Engineer: Which surface of the toxin HicA, from the Terrabacteria group, does this antibody Fv cover?

The target sequence is: MDNTLAKIRRNPRNVRFDDLRQVCDRYFGHPRQRGSHLFYRTPWQGEPLVNIQRIKGMAKPYQVRQVLKAIDKLVEELR

The starting Fv is: VH: QVQLVQSGAEVKKPGSSVKVSCKASGGIFGLYNFHWVRQAPGQGLEWIGRIVPLSGGTNYNQKFKGRATITADKSTSTAYMELSSLRSEDTAVYYCARAGEPNSDYMGYWGQGTLVTVSS VL: QIQLTQSPSSLSASVGDRVTITCSASSSVSLMYWYQQKPGKAPKAWIYYTDKLASGVPSRFSGSGSGTDYTLTISSLQPEDFATYYCQQDEDYVVTFGGGTKVEIK

Modelled complex:
Amino acid sequence: MDNTLAKIRRNPRNVRFDDLRQVCDRYFGHPRQRGSHLFYRTPWQGEPLVNIQRIKGMAKPYQVRQVLKAIDKLVEELR
Amino acid sequence: QVQLVQSGAEVKKPGSSVKVSCKASGGIFGLYNFHWVRQAPGQGLEWIGRIVPLSGGTNYNQKFKGRATITADKSTSTAYMELSSLRSEDTAVYYCARAGEPNSDYMGYWGQGTLVTVSS
Amino acid sequence: QIQLTQSPSSLSASVGDRVTITCSASSSVSLMYWYQQKPGKAPKAWIYYTDKLASGVPSRFSGSGSGTDYTLTISSLQPEDFATYYCQQDEDYVVTFGGGTKVEIK
């Protein structure tokens, strides 16, 4: 089990950017940078999107929520 | 060790269709995109299209839309490419390739190639 | 579709020379990939994510670039580097290849 992912699930409103990035890299691969955002491709079109941004060392709560939805969707489809 | 093994060489008449298979081993089949790339004699590489096996989504080079069909069978870990309405200029080596990483179209692993000859 | 123009289309150089191959995109791309192909063989992954060497690729190879302009450099050409090199982009889920650069050893 991914301990960083478990930490994020326990407190998704208070997540360090580097922890979120580590999880995104693991599940979705190499990001593409566009300005202050890192975009990760997903196997599907549209939402949930994997798009993260550093704000004073922290991740935005909405983006954390989208990442968690994307991981859940990915795991379900891989079984 | 990832391995892609393609079906054997084919000789086809103009107007017919060909379907080439690509059996993958070593890795989780559904996690990686599969591509088809052809190379006519003495020519460069030409992308035909890709499939995302997890979702079944496909994208094609516009040149081949309407003629190329890419599919995947997760139960046999096999990708397929079918090209219809064959012409002599479709004579080429057809490669399958698997992405080197998830959600990337970097072609990390290549099959041995399948020669398709179109002649009357 | 984003078109990739490789330059030069072919070159001939001596062992030990520094060789640079360019790949220009018709519009901005985020990443570039490079493949080596020897005659009669399937292409091999060579450089990925613009500047990362694939497994087994000698350190004399490097990749760089951003936006529309990308390069592959061989710092000291060796006889085994005789091959054709192709660039590739994957922006917007559509793949295109450059036309290739054939490298010959004098």
């Amino acid at each position: 089990m991914d301990n960083t992912l478990a930490k994020i699930r326990r407190n998704p409103r208070n997540v360090r950017f580097d922890d979120l990035r580590q999880v995104c890299d693991r599940y979705f691969g190499h990001p593409r940078q566009r300005g202050s955002h890192l975009f990760y491709r997903t196997p599907w079109q549209g939402e949930p999107l994997v798009n993260i941004q550093r704000i004073k060392g922290m991740a935005k709560p909405y983006q954390v929520r989208q990442v968690l939805k994307a991981i859940d969707k990915l795991v379900e489809e891989l079984r | 060790q990832v391995q892609l093994v393609q079906s054997g060489a084919e000789v086809k008449k103009p107007g017919s269709s060909v379907k080439v298979s690509c059996k993958a081993s070593g890795g989780i089949f559904g996690l990686y995109n599969f591509h088809w790339v052809r190379q006519a004699p003495g020519q460069g590489l030409e992308w035909i299209g890709r499939i995302v096996p997890l979702s079944g989504g496909t994208n094609y080079n516009q040149k081949f839309k309407g003629r190329a069909t890419i599919t995947a069978d997760k139960s046999t870990s096999t990708a397929y490419m079918e090209l219809s309405s064959l012409r002599s200029e479709d004579t080429a080596v057809y490669y399958c390739a698997r992405a080197g990483e998830p959600n990337s179209d970097y072609m990390g692993y290549w099959g041995q190639g399948t020669l398709v000859t179109v002649s009357s | 579709q984003i078109q990739l123009t490789q330059s030069p289309s072919s070159l001939s150089a001596s062992v030990g020379d520094r060789v640079t191959i360019t790949c220009s995109a018709s519009s901005s791309v985020s990443l570039m990939y490079w493949y080596q192909q020897k005659p009669g063989k399937a292409p091999k992954a060579w450089i990925y994510y613009t500047d990362k060497l694939a497994s087994g690729v000698p350190s004399r190879f490097s990749g760089s670039g951003s936006g529309t302009d990308y390069t592959l450099t061989i710092s000291s050409l060796q006889p085994e580097d005789f091959a054709t090199y192709y660039c590739q982009q994957d922006e917007d889920y559509v793949v295109t290849f450059g036309g290739g650069t054939k490298v010959e050893i004098k």

Analyst: It covers the target's strand around Arg32, the loops carrying His30 and Arg41 through Pro43, and helical residues including Phe28, Glu77 and Leu78. HC and LC mark the binder's heavy and light chain residues, numbered sequentially along each chain. All structures and outcomes here are computed rather than measured. Each variant is compared with the template, the best design so far.

Engineer: Is LC Asp90→Gln likely to gain or lose affinity for the target?

Analyst: It is predicted to lose affinity. In CDR-L3, LC Asp90 forms salt bridges with target Arg32 and Arg41, and its backbone hydrogen bonds to Arg41. The variant cannot be placed reliably, but glutamine is neutral, so losing the charge pairing is a plausible cause.

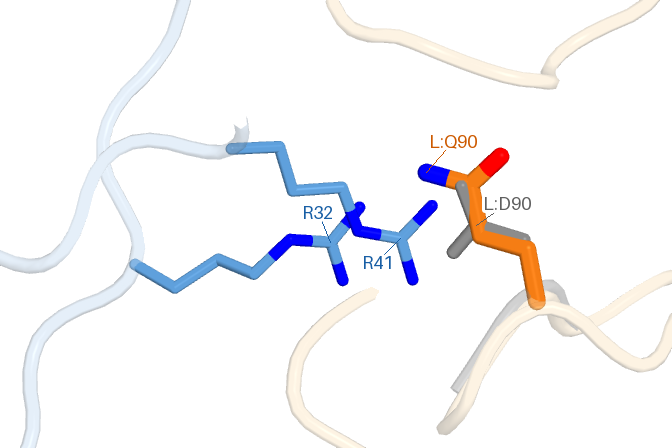
LC Asp90→Gln is overlaid on the template's pose, with the old side chain gray, the new one orange, and target Arg32 and Arg41 blue. Only one of the repeated predictions is pictured each time, with dashes for its possible hydrogen bonds; the discussion ignores those that don't recur across predictions.

Engineer: Does LC Asp90→Glu improve recognition of the target?

Analyst: No, predicted recognition worsens, and the binding geometry is uncertain. Glutamate keeps the charge but adds a methylene group. I infer that pairing with the target's arginines depends on aspartate's shorter reach as well as its charge.

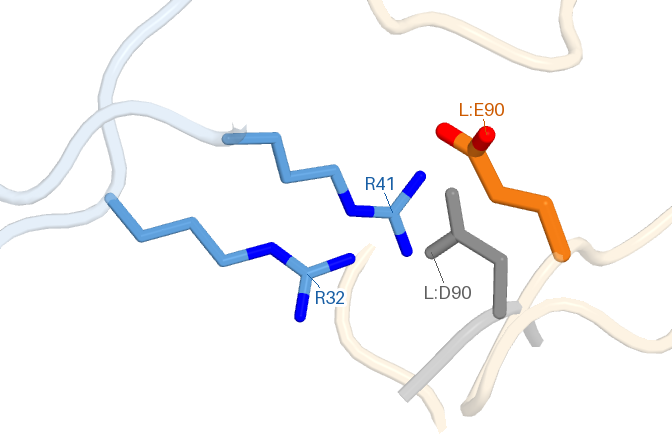
LC Asp90→Glu is shown with target Arg32 and Arg41.

Engineer: Is LC Asp90→Trp + LC Tyr93→Asp tolerated without loss of affinity?

Analyst: No, modelled affinity falls. A bulky neutral ring replaces the salt-bridging aspartate, and CDR-L3 also gives up the tyrosine lying against target Arg41. The new contacts are unresolved, and this variant cannot divide the blame between its substitutions.

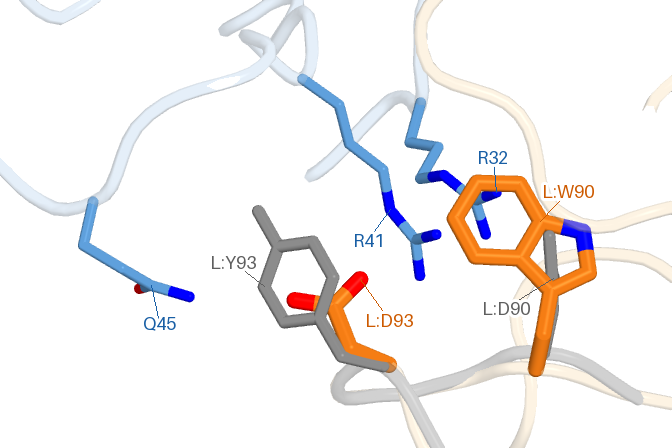
LC Asp90→Trp + LC Tyr93→Asp is overlaid on the template's pose beside target Arg32, Arg41 and Gln45.

Engineer: Should LC Leu31→Gln gain or lose affinity?

Analyst: It is expected to lose affinity. This CDR-L1 leucine rests against target His30 and Arg32. No dependable arrangement emerges for glutamine, whose flexible, polar side chain may cover the histidine ring and the arginine's hydrocarbon stem less well.

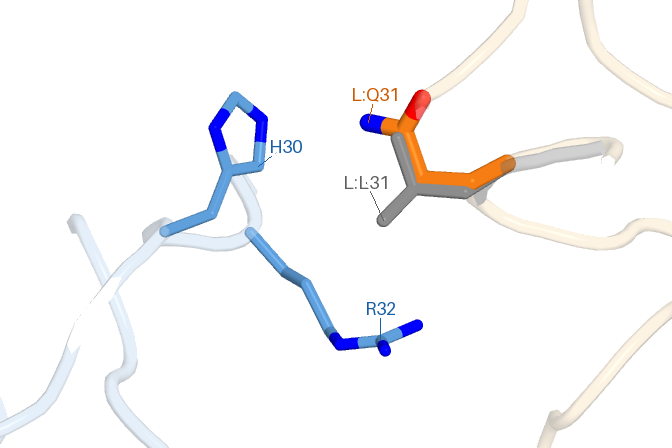
LC Leu31→Gln is overlaid on the template's pose beside target His30 and Arg32.

Engineer: Does HC Leu31→Met confer better recognition?

Analyst: No, computed recognition is about the same. The CDR-H1 leucine only grazes target Leu78, whereas the longer methionine settles against it. That fuller hydrophobic contact brings no evident benefit, so the template keeps leucine.

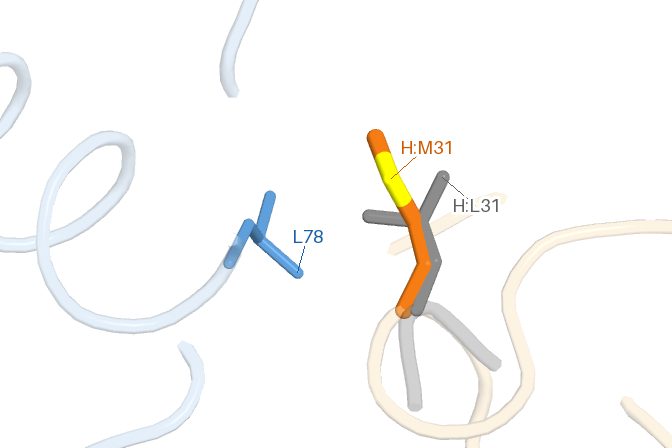
HC Leu31→Met is shown with target Leu78.

Engineer: Can the binder take LC Ser30→Met without losing affinity?

Analyst: No, a loss is predicted. The small CDR-L1 serine sits against target Arg32. Methionine might crowd that spot, though the variant's placement is too uncertain to show a clash.

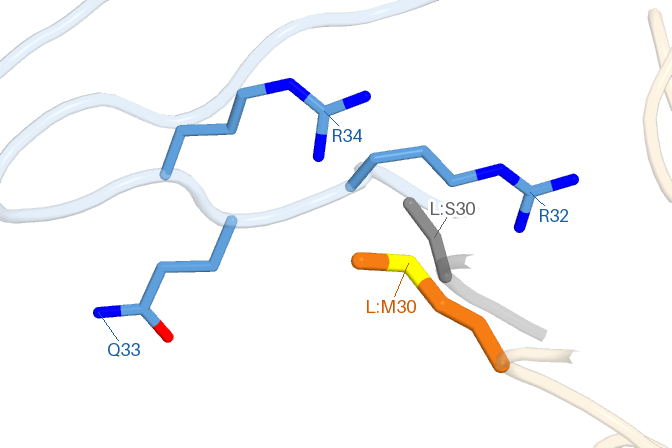
LC Ser30→Met is shown with target Arg32, Gln33 and Arg34.

Engineer: Assess whether HC Gly57→Val is likely to gain or lose affinity.

Analyst: It is predicted to gain affinity, and it becomes the template. Glycine at this CDR-H2 position makes no consistent target contact, while valine leans against the target's loop residue Gln45. The branched side chain probably helps by covering surface that glycine leaves open.

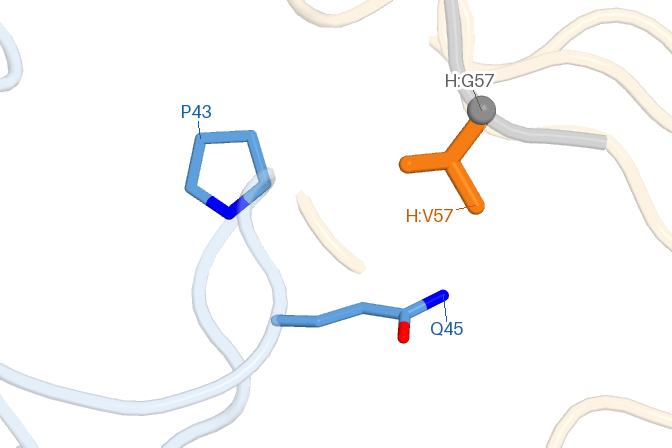
HC Gly57→Val is shown with target Pro43 and Gln45.

Engineer: Does LC Tyr33→Arg improve recognition?

Analyst: No, modelled recognition worsens. The CDR-L1 tyrosine only brushes target Arg32. The variant has no trustworthy binding geometry, but a positive charge so near that arginine could be repelled.

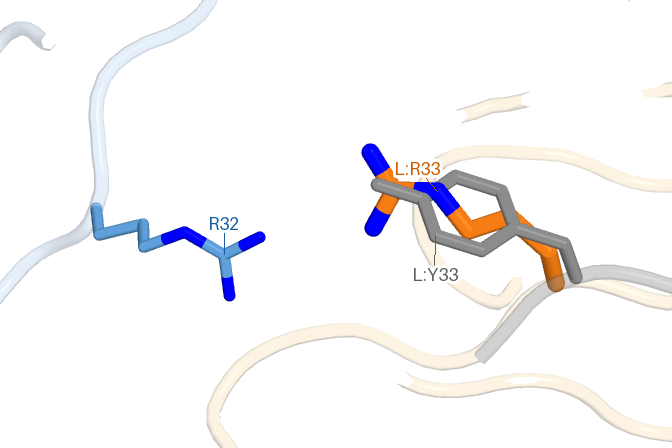
LC Tyr33→Arg is shown with target Arg32.

Engineer: Is LC Tyr93→Asp tolerated on its own?

Analyst: No, affinity is expected to drop. The tyrosine lies against target Arg41, and where aspartate would sit is unclear. An acid looks attractive beside arginine, but this position seems to benefit from a broad aromatic face, which a short carboxylate cannot supply.

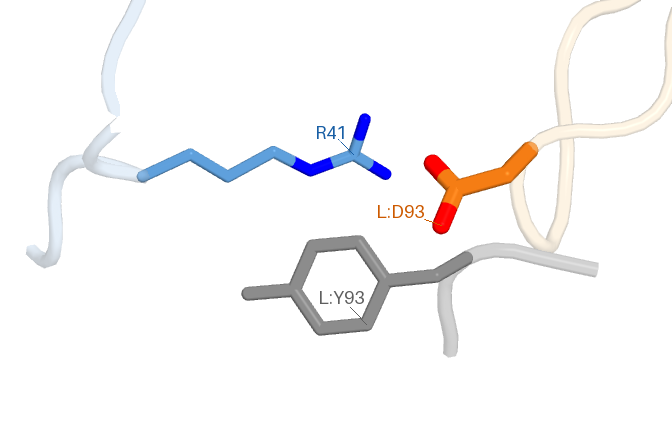
LC Tyr93→Asp is shown with target Arg41.

Engineer: Would LC Leu31→Tyr gain or lose affinity?

Analyst: Likely neither; predicted affinity holds. In the current template, leucine contacts target His30. Tyrosine keeps that contact, reaches target Arg32 and hydrogen bonds to the backbone of Pro31. Its ring apparently stands in for leucine's nonpolar bulk, though the contacts do not explain why the additions bring no gain. Leucine stays.

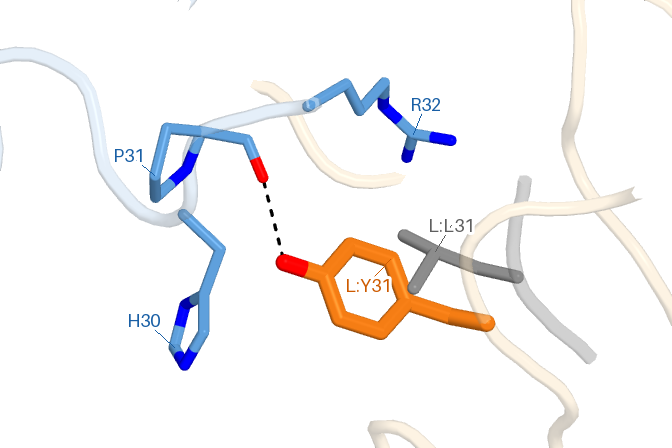
LC Leu31→Tyr is shown with target His30, Pro31 and Arg32.

Engineer: Does HC Asn103→Gln + LC Tyr93→Trp confer improved recognition?

Analyst: No, computed recognition worsens. In CDR-H3, HC Asn103 hydrogen bonds to the backbone of target Phe28 and touches Arg41 and Thr42. Glutamine extends the contact to target Pro43 but loses the hydrogen bond. LC Trp93 meets target Arg41 as tyrosine does, while LC Ser30 loses touch with target Arg32. Either lost interaction could matter, and neither substitution can be singled out.

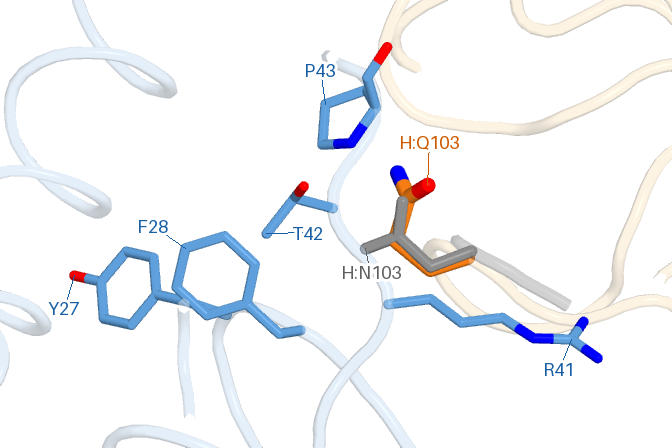
HC Asn103→Gln is shown with target Tyr27, Phe28, Arg41, Thr42 and Pro43.

Engineer: Is LC Leu31→Pro tolerated without loss of affinity?

Analyst: No, predicted affinity declines, and the complex cannot be modelled with confidence. Proline removes the leucine side chain that covers target His30 and restricts the backbone, which may also distort CDR-L1.

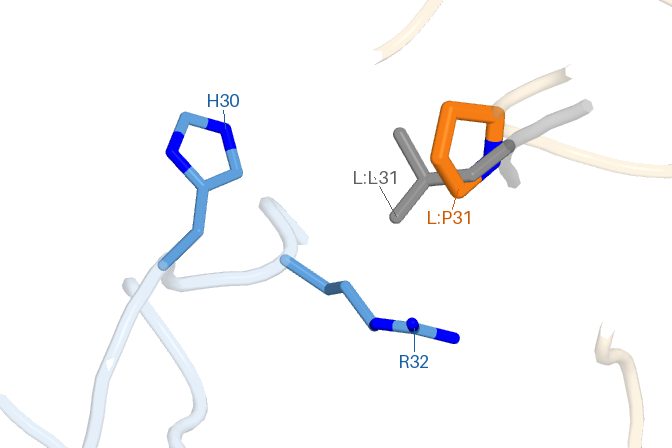
LC Leu31→Pro is shown with target His30 and Arg32.

Engineer: Is HC Asn103→Trp likely to gain or lose affinity?

Analyst: A large gain is predicted, and this variant becomes the template. Asparagine's hydrogen bond to the target's Phe28 backbone and its contacts with Arg41 and Thr42 give way to an indole ring nestled against Phe28, Pro43 and Leu74. Tryptophan also hydrogen bonds to the backbone of target Tyr27, and LC Tyr33 gains a hydrogen bond to target Arg32. The likely advantage is that tryptophan covers a hydrophobic patch while still offering a donor to the target's backbone.

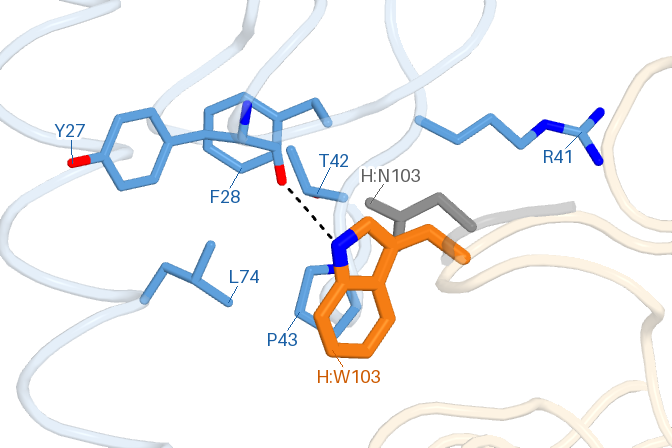
HC Asn103→Trp is shown with target Tyr27, Phe28, Arg41, Thr42, Pro43 and Leu74.

Engineer: Does HC Asn59→Thr + LC Tyr49→Asn improve recognition?

Analyst: No, modelled recognition is far worse. In CDR-H2, HC Asn59 hydrogen bonds to target Gln45, whereas threonine makes no lasting contact. In CDR-L2, LC Asn49 still meets target His30, but without tyrosine's aromatic ring. The cost could come from the missing bond, the missing ring or both.

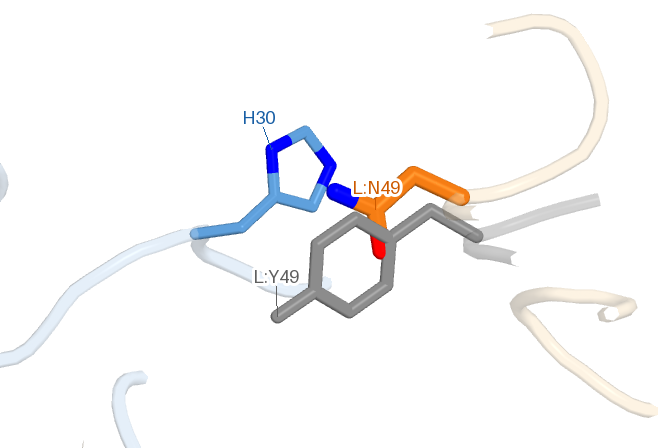
LC Tyr49→Asn is shown with target His30.

Engineer: Is HC Trp103→Asn + LC Ser30→Asp tolerated?

Analyst: No, computed affinity falls sharply. Asparagine hydrogen bonds to the backbones of target Phe28 and Arg41, but tryptophan's hydrophobic contacts disappear, as does the bond from LC Tyr33 to target Arg32. LC Asp30 touches that arginine as serine does, without a salt bridge. The earlier single substitution points to losing tryptophan as the main cost, while aspartate's own effect is unknown.

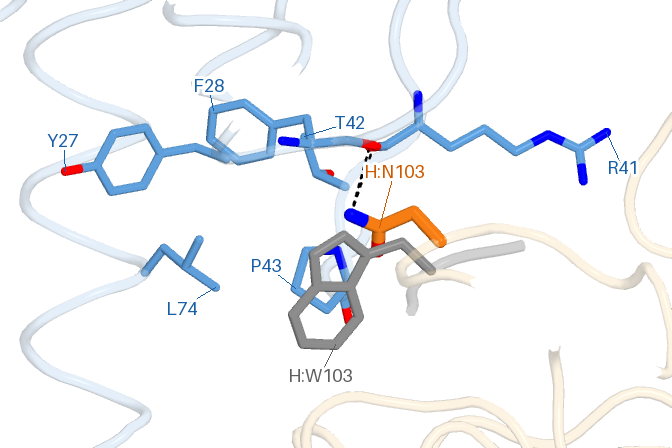
HC Trp103→Asn is shown with target Tyr27, Phe28, Arg41, Thr42, Pro43 and Leu74.

Engineer: Assess whether LC Leu31→Ala gains or loses affinity.

Analyst: A large loss is expected. Leucine spans target His30 and Arg32 in this template, and alanine holds on to neither. Taken with glutamine, proline and tyrosine, this suggests that the position needs a sizeable nonpolar or aromatic side chain.

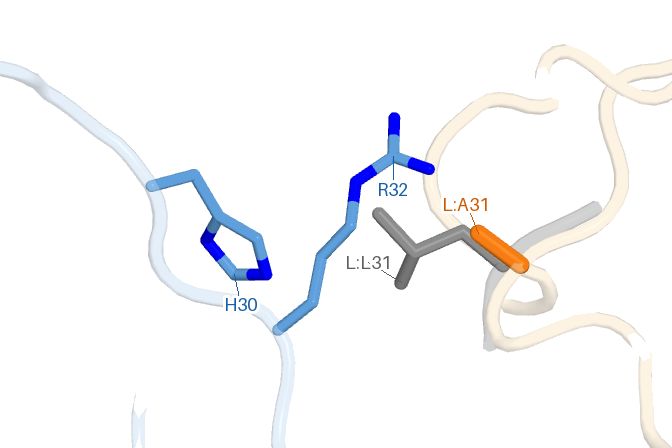
LC Leu31→Ala is shown with target His30 and Arg32.

Engineer: Does HC Val52→Leu + HC Ser55→Leu confer improved recognition?

Analyst: Yes, predicted recognition improves, and both CDR-H2 substitutions enter the template. HC Leu52 keeps valine's contact with target Pro43. HC Leu55 trades serine's hydrogen bond to the Pro43 backbone for contact with target Pro43, Trp44 and Glu77.

The neighbours adjust too. HC Trp103 shifts its hydrogen bond from the backbone of target Tyr27 to that of Arg41, and now also touches Arg41 and Thr42. HC Leu54 lets go of target Glu77 and Leu78. Fuller coverage of the target's loop may explain the gain, but neither substitution can be credited alone.

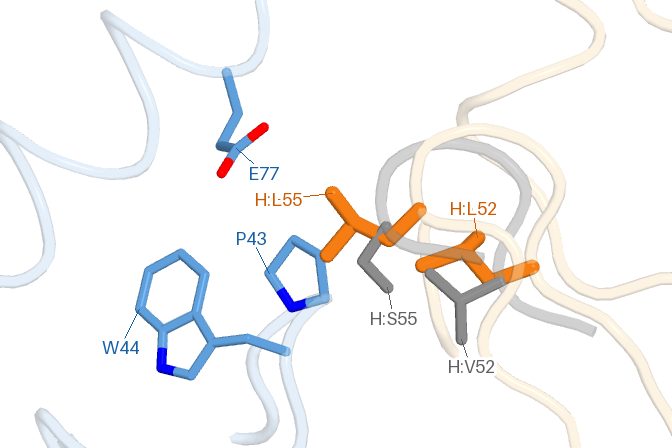
HC Val52→Leu + HC Ser55→Leu is shown with target Pro43, Trp44 and Glu77.

Engineer: Which design is best overall?

Analyst: The one carrying HC Val52→Leu + HC Ser55→Leu + HC Gly57→Val + HC Asn103→Trp, with the LC unchanged. It is predicted to be far better than the start, and its interface is modelled with confidence.

Its sequence is: VH: QVQLVQSGAEVKKPGSSVKVSCKASGGIFGLYNFHWVRQAPGQGLEWIGRILPLLGVTNYNQKFKGRATITADKSTSTAYMELSSLRSEDTAVYYCARAGEPWSDYMGYWGQGTLVTVSS VL: QIQLTQSPSSLSASVGDRVTITCSASSSVSLMYWYQQKPGKAPKAWIYYTDKLASGVPSRFSGSGSGTDYTLTISSLQPEDFATYYCQQDEDYVVTFGGGTKVEIK

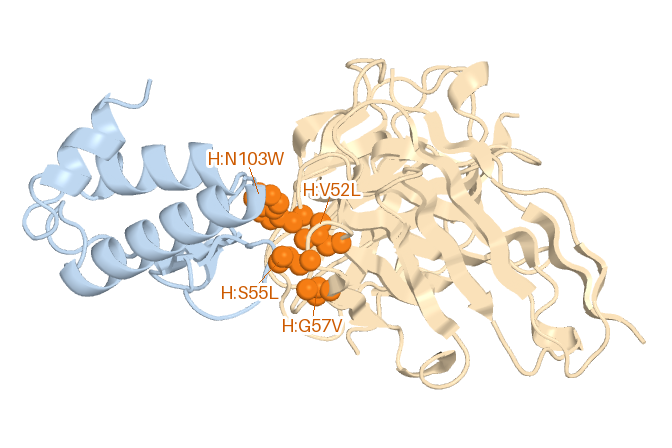
The whole final complex shows the target in pale blue and the binder in pale orange, with side chains that differ from the start as orange spheres.

Engineer: What does this target want from a binder?

Analyst: On the HC, the predictions favor hydrophobic coverage around target Pro43. The clearest case is HC Trp103, which also reaches target Phe28 and Leu74. HC Leu52 and HC Leu55 are favored as a pair, while HC Val57 and the hydrogen-bonding HC Asn59 engage target Gln45.

The target's arginines are met by acids: LC Asp90 pairs with Arg32 and Arg41, LC Glu91 with Arg32 and Arg34, LC Asp92 with Arg34, and HC Asp105 with Arg41. Only LC Asp90 is varied among these, and even glutamate falls short there. Nearby, the predictions favor serine at LC 30, leucine or tyrosine at LC 31, and keeping the tyrosines at LC 33, LC 93 and, less certainly, LC 49.

They argue against neutralizing or lengthening LC Asp90, putting methionine at LC 30, or using alanine, proline or glutamine at LC 31. They also disfavor a positive charge at LC 33, beside target Arg32, and an acid in place of the LC Tyr93 ring that covers target Arg41.